Scientist: Our target is a metallopeptidase from Metallosphaera, possibly just one domain of it. The binder is a nanobody, numbered sequentially along its chain.

Target: MKFSLADDVRNIASMINNKLQMGVDLDKVVFIRSYGSKTKAYARTFSLPSQWRYVLETNTLYIVEVISERYDSLSCQDKAYVLTHELMHIPSNMSGGLRNHSYSGFSKLKHLLRKLEIPKEC

Starting nanobody: QVQLVETGGGLVQTGGSLRLSCKASGRTFSTYAMGWFRQAPGKERDFVAKINWGSDSTTYADSVKGRFTISRDNASNMVYLLMNNLKPEDTAVYYCAASQFNVIDDPTEDVVEYWGQGTQVTVSS

In silico complex, binder last:
Amino acid sequence: MKFSLADDVRNIASMINNKLQMGVDLDKVVFIRSYGSKTKAYARTFSLPSQWRYVLETNTLYIVEVISERYDSLSCQDKAYVLTHELMHIPSNMSGGLRNHSYSGFSKLKHLLRKLEIPKEC
Amino acid sequence: QVQLVETGGGLVQTGGSLRLSCKASGRTFSTYAMGWFRQAPGKERDFVAKINWGSDSTTYADSVKGRFTISRDNASNMVYLLMNNLKPEDTAVYYCAASQFNVIDDPTEDVVEYWGQGTQVTVSS
């Protein structure tokens, strides 16, 4: 499996975070793309444990990974859905934890996305 | 009222074929991704097949690829699942599904907006 930094994903996520006022501190999030994953997911969000943050001397709290084989061919509308869902896992207090799907924001996700003006090309 | 109603389920022998139909009503679904899921007793509901809105591109679970074919007729609001070379492992309740987002095959997201009632398919040895 190979990885690269995903600046295109970061740019879309930044727009979503600002427009929806999600409050995520993106300076503490790294966006990557993976190649060769066997997962059926389009994206995944990981928290970085405090022990690893100490050892690696990093301020990074979260990694958002898009799976190239599934994500890259999505429409901008579908990409926005996927990335909003992943950002919804990140608590606004940046605690290093992850929200699970019982968080009420997930049920409102489709409604929120209807209000976004998603460009045809992203 | 939006409804998805599946028909065409039943009992079939191993190696046999069935065609499931899903009649969608209460709105236009031409801009919706449509799919089929199945749930065997004691198991989670699993993705089977989808057809994207727009391009009509299709995606299949690995376990059914080459045996099952999804299709749609937007004029009649119908979605079909042709199931060939059926195996006992295909025994399940089959559900029609719809979403405005083409990513309905992601098991980690709750993307499906409308579910049908389900139709039982039983494959006997």
């Amino acid at each position: 499996m190979k990885f690269s930094l995903a600046d295109d994903v970061r740019n879309i996520a930044s727009m979503i975070n600002n427009k929806l006022q999600m409050g995520v501190d993106l300076d503490k999030v790294v966006f990557i793309r993976s190649y060769g994953s066997k997962t059926k997911a389009y994206a995944r969000t990981f928290s970085l444990p405090s022990q690893w943050r100490y050892v690696l001397e990093t301020n990074t709290l979260y990694i958002v990974e898009v799976i190239s084989e599934r994500y890259d061919s999505l429409s901008c509308q579908d990409k926005a859905y996927v990335l909003t869902h992943e950002l919804m896992h990140i608590p606004s207090n940046m605690s290093g934890g992850l929200r699970n799907h019982s968080y009420s924001g997930f049920s409102k996700l489709k409604h929120l996305l209807r209000k976004l003006e998603i460009p045809k090309e992203c | 009222q939006v409804q998805l109603v599946e028909t065409g389920g039943g009992l079939v022998q191993t190696g046999g074929s069935l065609r499931l139909s899903c009649k969608a009503s209460g709105r236009t679904f031409s801009t919706y991704a449509m799919g089929w899921f199945r749930q065997a007793p004691g198991k989670e509901r699993d993705f089977v097949a989808k057809i994207n809105w727009g391009s009509d591109s299709t995606t299949y679970a690995d376990s059914v690829k080459g045996r099952f074919t999804i299709s749609r007729d937007n004029a009649s609001n119908m979605v079909y699942l042709l199931m060939n070379n059926l195996k006992p492992e295909d025994t399940a309740v089959y559900y029609c599904a719809a979403s405005q987002f083409n990513v309905i095959d992601d098991p980690t997201e709750d993307v499906v907006e409308y579910w049908g009632q389900g139709t039982q398919v039983t494959v006997s040895s």

Where does it sit?

Colleague: Mainly through CDR3, against target helices bearing Gln77, Asp78, Tyr81, His85 and Lys110, and a loop bearing Lys40 and Tyr42. All structures and binding outcomes here are predicted from modeled complexes, not measured.

Scientist: What about V112M with E113R? In CDR3, Val112's backbone hydrogen-bonds to target Lys110, and Glu113 lies against that lysine.

Colleague: The mutant ranks lower than the start and has no reliable pose. Arginine may be repelled by the lysine, but methionine could contribute too.

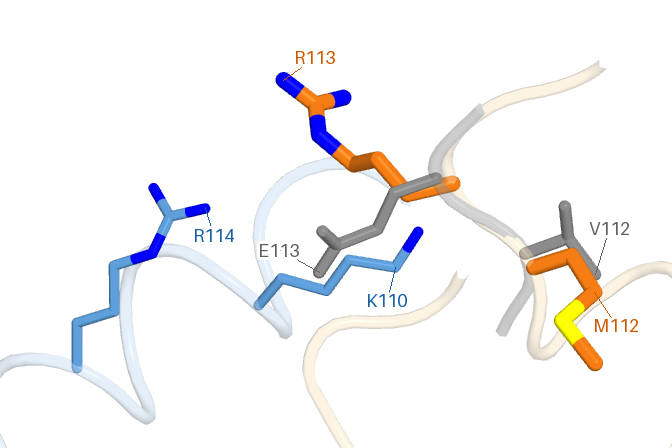
V112M and E113R overlaid on the earlier pose near target Lys110 and Arg114, with old side chains gray, new ones orange and target residues blue. Dashes in these pictures mark polar contacts in a single prediction; the text follows the consensus of the predictions, so the two can differ.

Scientist: And P107E with E109T? Pro107 rests on target Lys40, while Glu109 touches target Tyr81 and His85, close to the like-charged Glu86.

Colleague: It is less likely to bind, by the model. Its placement is uncertain, so contacts can't tell us which mutation matters.

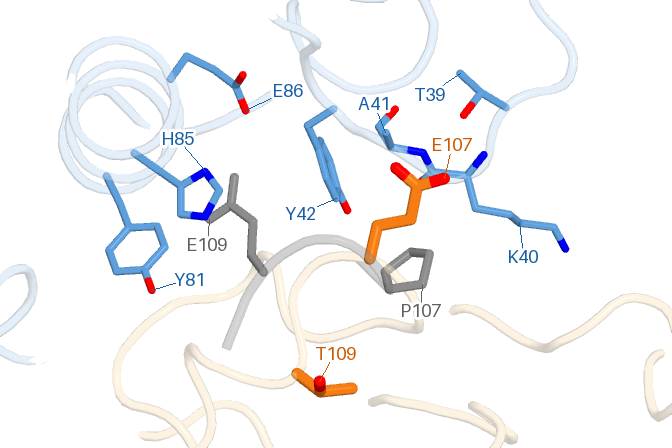
P107E and E109T overlaid on the earlier pose near target Lys40, Tyr81, His85 and Glu86.

Scientist: Take N102V with D106N. Asn102's backbone hydrogen-bonds to target Asp78, and Asp106 lies on target Tyr42, bonding to its backbone.

Colleague: That pair is computed to be strongly unfavorable, with no dependable pose. Branched valine might distort the loop, or neutral asparagine might accept the backbone bond less well.

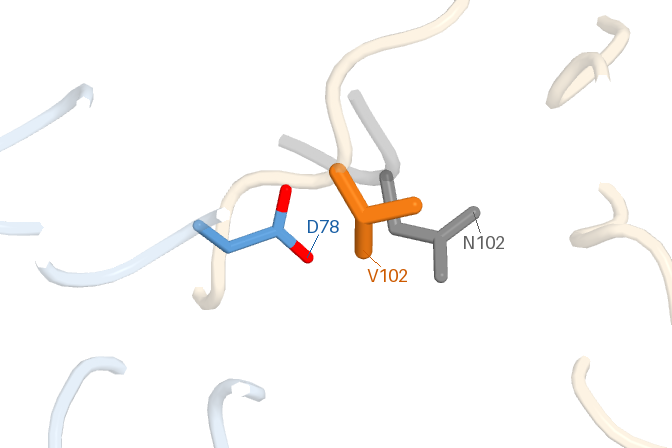
N102V overlaid on the earlier pose beside target Asp78.

Scientist: What does V111T do? Val111 packs against target Tyr81, and its backbone bonds to target Lys110.

Colleague: It ranks lower, and the model can't place it with confidence. Threonine has valine's shape but trades a methyl for a hydroxyl, which probably suits the aromatic ring less.

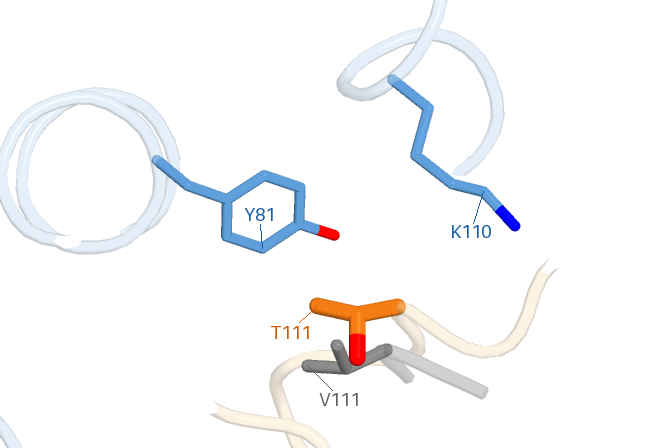
V111T beside target Tyr81 and Lys110.

Scientist: How about T108Y with E109S? Thr108's backbone bonds to target His101, and Glu109 is the acid near target Glu86.

Colleague: This mutant is more likely to bind, by the model, and becomes the running best. Tyr108 lies against target His101, Ser109 touches target Tyr81, and binder Thr31 and Trp53 reach target Lys120. Relieving charge repulsion could explain it, as could the added ring.

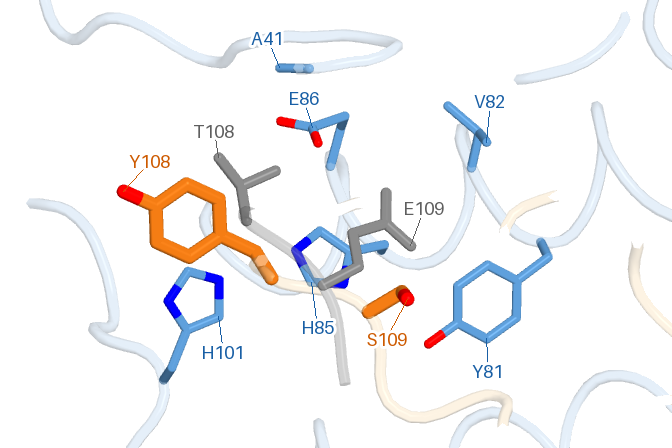
T108Y and E109S near target Tyr81, His85, Glu86 and His101.

Scientist: Suppose Y108T restores the threonine, removing that ring from target His101.

Colleague: It ranks about level, so the running best keeps Tyr108. Threonine also touches target His101, and its backbone bonds to target His85. That suggests E109S supplies most of the previous gain.

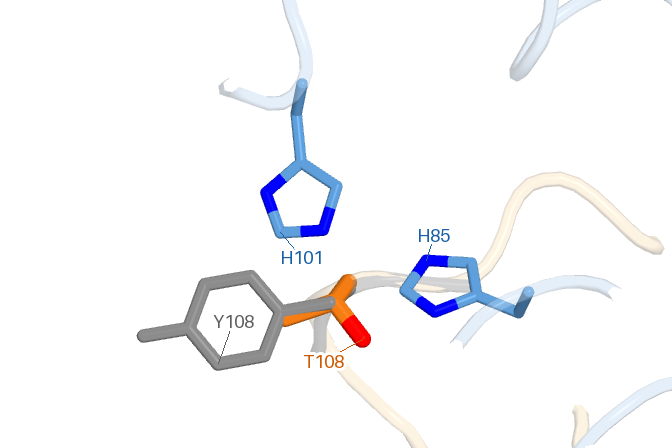
Y108T beside target His85 and His101.

Scientist: In CDR2, Trp53 lies against target Ser75 and Lys120. What happens with W53K?

Colleague: The mutation is computed to be favorable and joins the running best. Lys53 hydrogen-bonds to target Gln77, as does binder Gln100, while Thr31 loses its bond to target Lys120. A flexible donor seems to suit this polar patch better than a bulky ring.

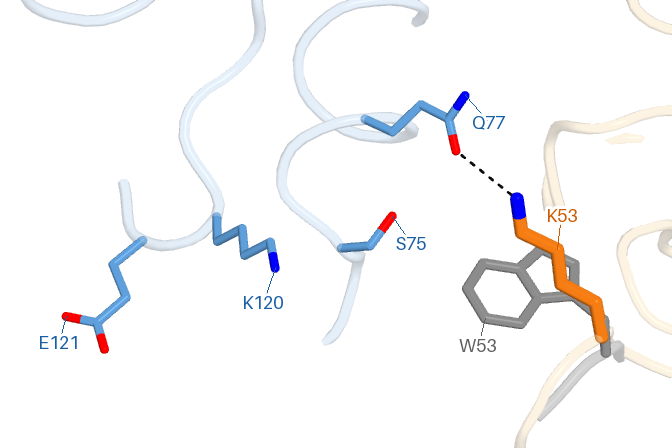
W53K near target Ser75, Gln77 and Lys120.

Scientist: Consider F101I with P107N. Binder Phe101 packs against target Gln77, Tyr81 and Leu113, and Pro107 still meets target Lys40.

Colleague: Together they rank far lower. Ile101 touches target Gln77, Asp78 and Tyr81, while Asn107 only grazes the surface. Lys53 and Gln100 lose their bonds to target Gln77, and Asp105 its bond to target Tyr42. Either mutation could be shifting the loop.

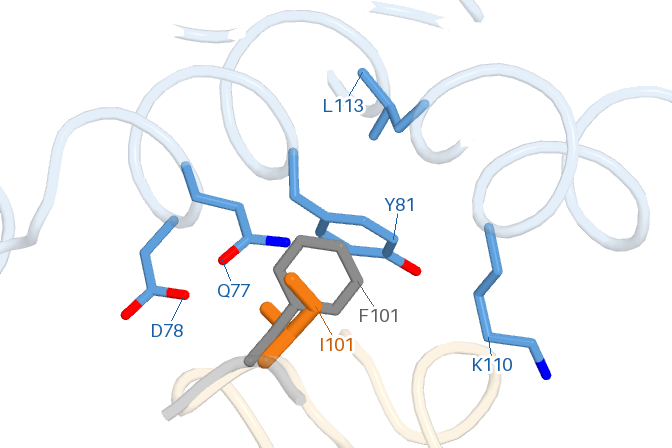
F101I near target Gln77, Asp78, Tyr81 and Leu113.

Scientist: Val112 now only brushes target Lys110. How does V112W fare?

Colleague: By the model, it is much less likely to bind, and no convincing pose emerges. So light a contact doesn't explain that; perhaps bulk disturbs the loop's own fold.

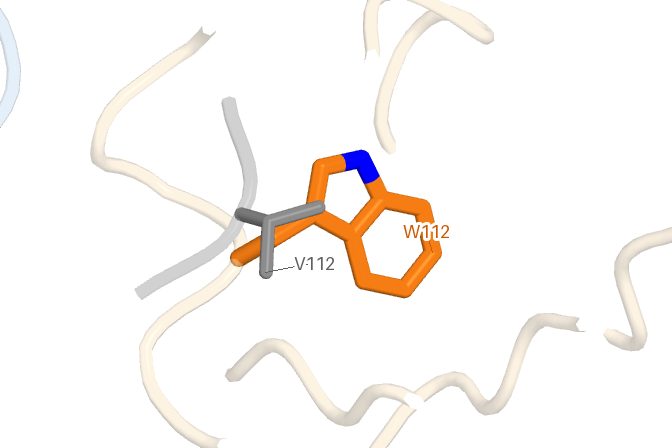
V112W, with no target residue near enough to draw.

Scientist: And F101N with Y108F? Phe101 has that contact with target Gln77, Tyr81 and Leu113. Tyr108 touches target Ala41, and its backbone bonds to target His85 and His101.

Colleague: The mutant ranks far lower, without a trustworthy pose. Since binder position 108 tolerates threonine, I suspect the lost ring at binder position 101, though neither mutation is isolated.

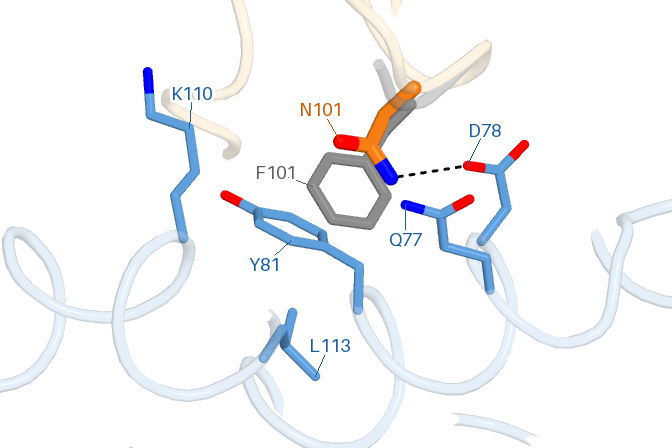
F101N near target Gln77, Tyr81 and Leu113.

Scientist: What about V111Q, where valine sits against target Tyr81?

Colleague: It is computed to be unfavorable. Glutamine still touches the ring, but binder Gln100, Tyr108 and Asp110 lose hydrogen bonds to target Gln77, His85 and Tyr81, respectively. As with threonine, polarity seems a poor fit here.

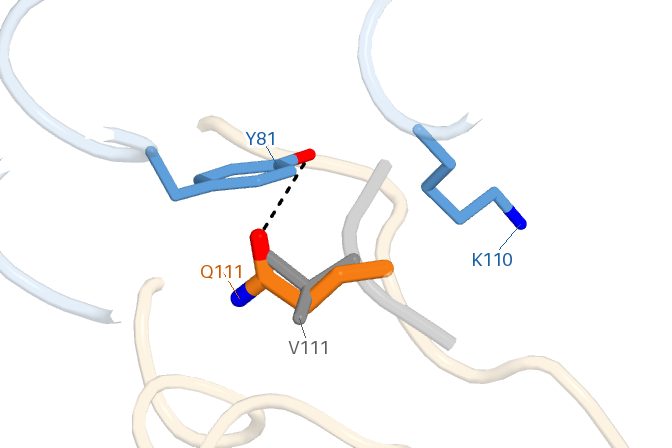
V111Q beside target Tyr81 and Lys110.

Scientist: Take N102D with V103P. Asn102 has its backbone bond to target Asp78, and Val103 nestles among target Tyr42, Leu74, Asp78 and Val82.

Colleague: This one is far less likely to bind, by the model, and its position is unresolved. Aspartate would bring like charges together, and proline could bend the backbone away from that largely hydrophobic patch. Either might suffice.

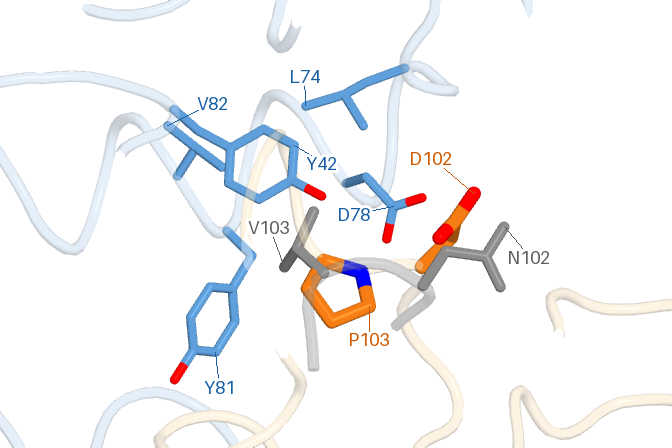
N102D and V103P overlaid on the earlier pose near target Tyr42, Leu74, Asp78 and Val82.

Scientist: Asp105 packs against and hydrogen-bonds to target Tyr42, and forms a salt bridge with target Arg70. What does D105Y do?

Colleague: It ranks far lower, with no reliable placement. Tyrosine can't keep the salt bridge and is much larger, so the site probably favors a compact acid.

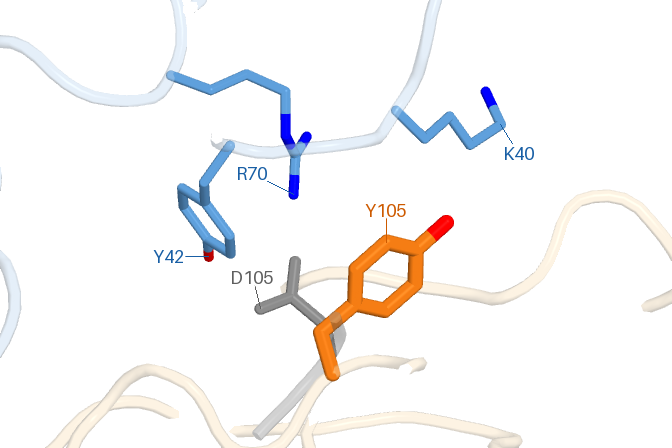
D105Y near target Lys40, Tyr42 and Arg70.

Scientist: How about F101Y with E113D? Phe101 still meets target Gln77, Tyr81 and Leu113, while Glu113 now both touches target Lys110 and pairs with target Arg114.

Colleague: The pair ranks higher, and both enter the running best. Tyr101 keeps the contacts with target Gln77 and Tyr81, Asp113 forms a salt bridge with target Lys110, and binder Val103 reaches target Tyr81. Keeping the ring while repositioning the charge plausibly helps, but the credit can't be divided.

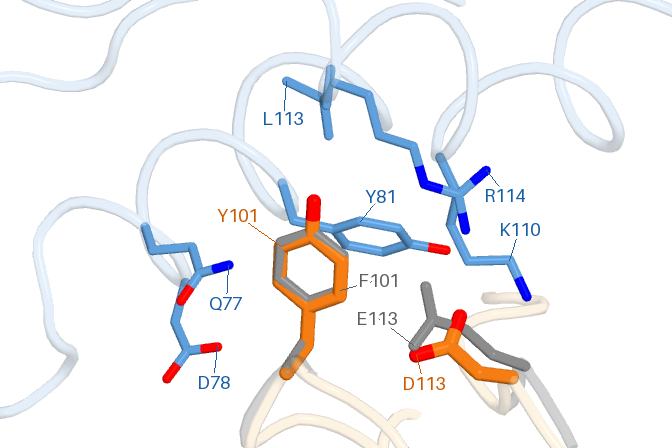
F101Y and E113D near target Gln77, Tyr81, Lys110 and Arg114.

Scientist: And P107S alone, replacing the proline against target Lys40?

Colleague: It is computed to be favorable and is carried forward. Ser107 makes no lasting target contact, but Asp106 bonds to the backbone of target Tyr42. Tyr108 trades its backbone bonds for packing against target Tyr81 and His85. A small, flexible residue may let its neighbors settle; the earlier glutamate and asparagine are larger, and each came with another mutation.

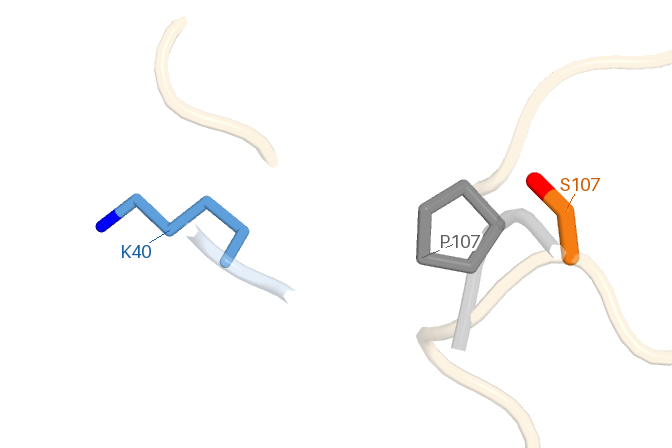
P107S beside target Lys40.

Scientist: What about Y101H? Tyr101 now packs against target Gln77, Tyr81 and Lys110.

Colleague: The mutant is much less likely to bind, by the model. Binder His101 still touches target Gln77 and Tyr81 and bonds to target Asp78. However, Lys53 and Gln100 lose their bonds to target Gln77, and Asp105 its bond to target Tyr42. A larger, six-membered ring may be what holds the loop in place.

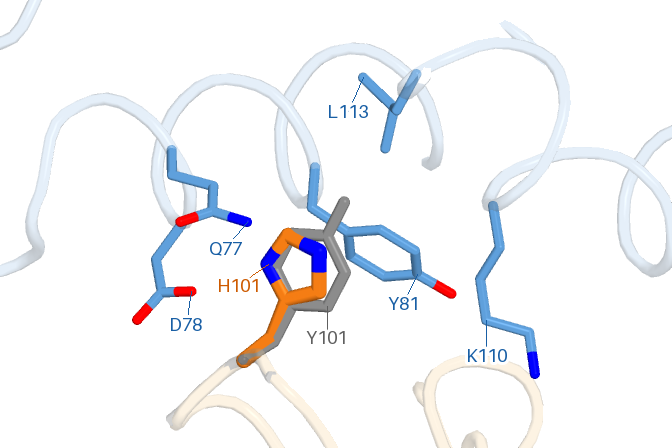
Y101H near target Gln77, Asp78, Tyr81 and Lys110.

Scientist: Which design comes out best overall?

Colleague: The one carrying W53K, F101Y, P107S, T108Y, E109S and E113D. It ranks far higher than the start, with a confidently predicted interface.

Final nanobody: QVQLVETGGGLVQTGGSLRLSCKASGRTFSTYAMGWFRQAPGKERDFVAKINKGSDSTTYADSVKGRFTISRDNASNMVYLLMNNLKPEDTAVYYCAASQYNVIDDSYSDVVDYWGQGTQVTVSS

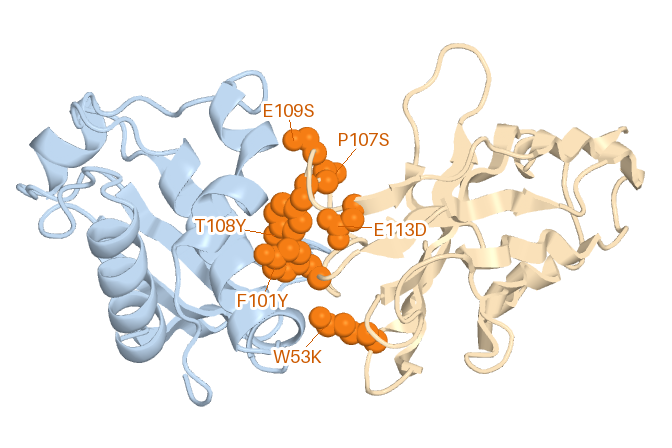
The whole final complex, with the target pale blue, the binder pale orange and side chains that differ from the start as orange spheres.

Scientist: So what does this target want from a binder?

Colleague: The predictions favor a CDR3 gathered around target Tyr81, with tyrosine or phenylalanine at binder position 101 and valines at 103 and 111. They favor Asp105 against target Arg70 and Tyr42, Asp106 beside that tyrosine, and an acid at binder position 113 facing target Lys110.

Binder Lys53 and Gln100 supply hydrogen bonds to target Gln77, Asn102's backbone holds target Asp78, and Asp110 bonds to target Tyr81 and the backbone around target Lys110. Serine suits binder positions 107 and 109, while 108 accepts tyrosine or threonine.

In the binder, the predictions argue against polar residues at 111, bulk at 105 or 112, and histidine at 101. On weaker evidence from paired mutations, they also discourage nonaromatic residues at 101, proline at 103, and like charges near target Asp78, Glu86 or Lys110.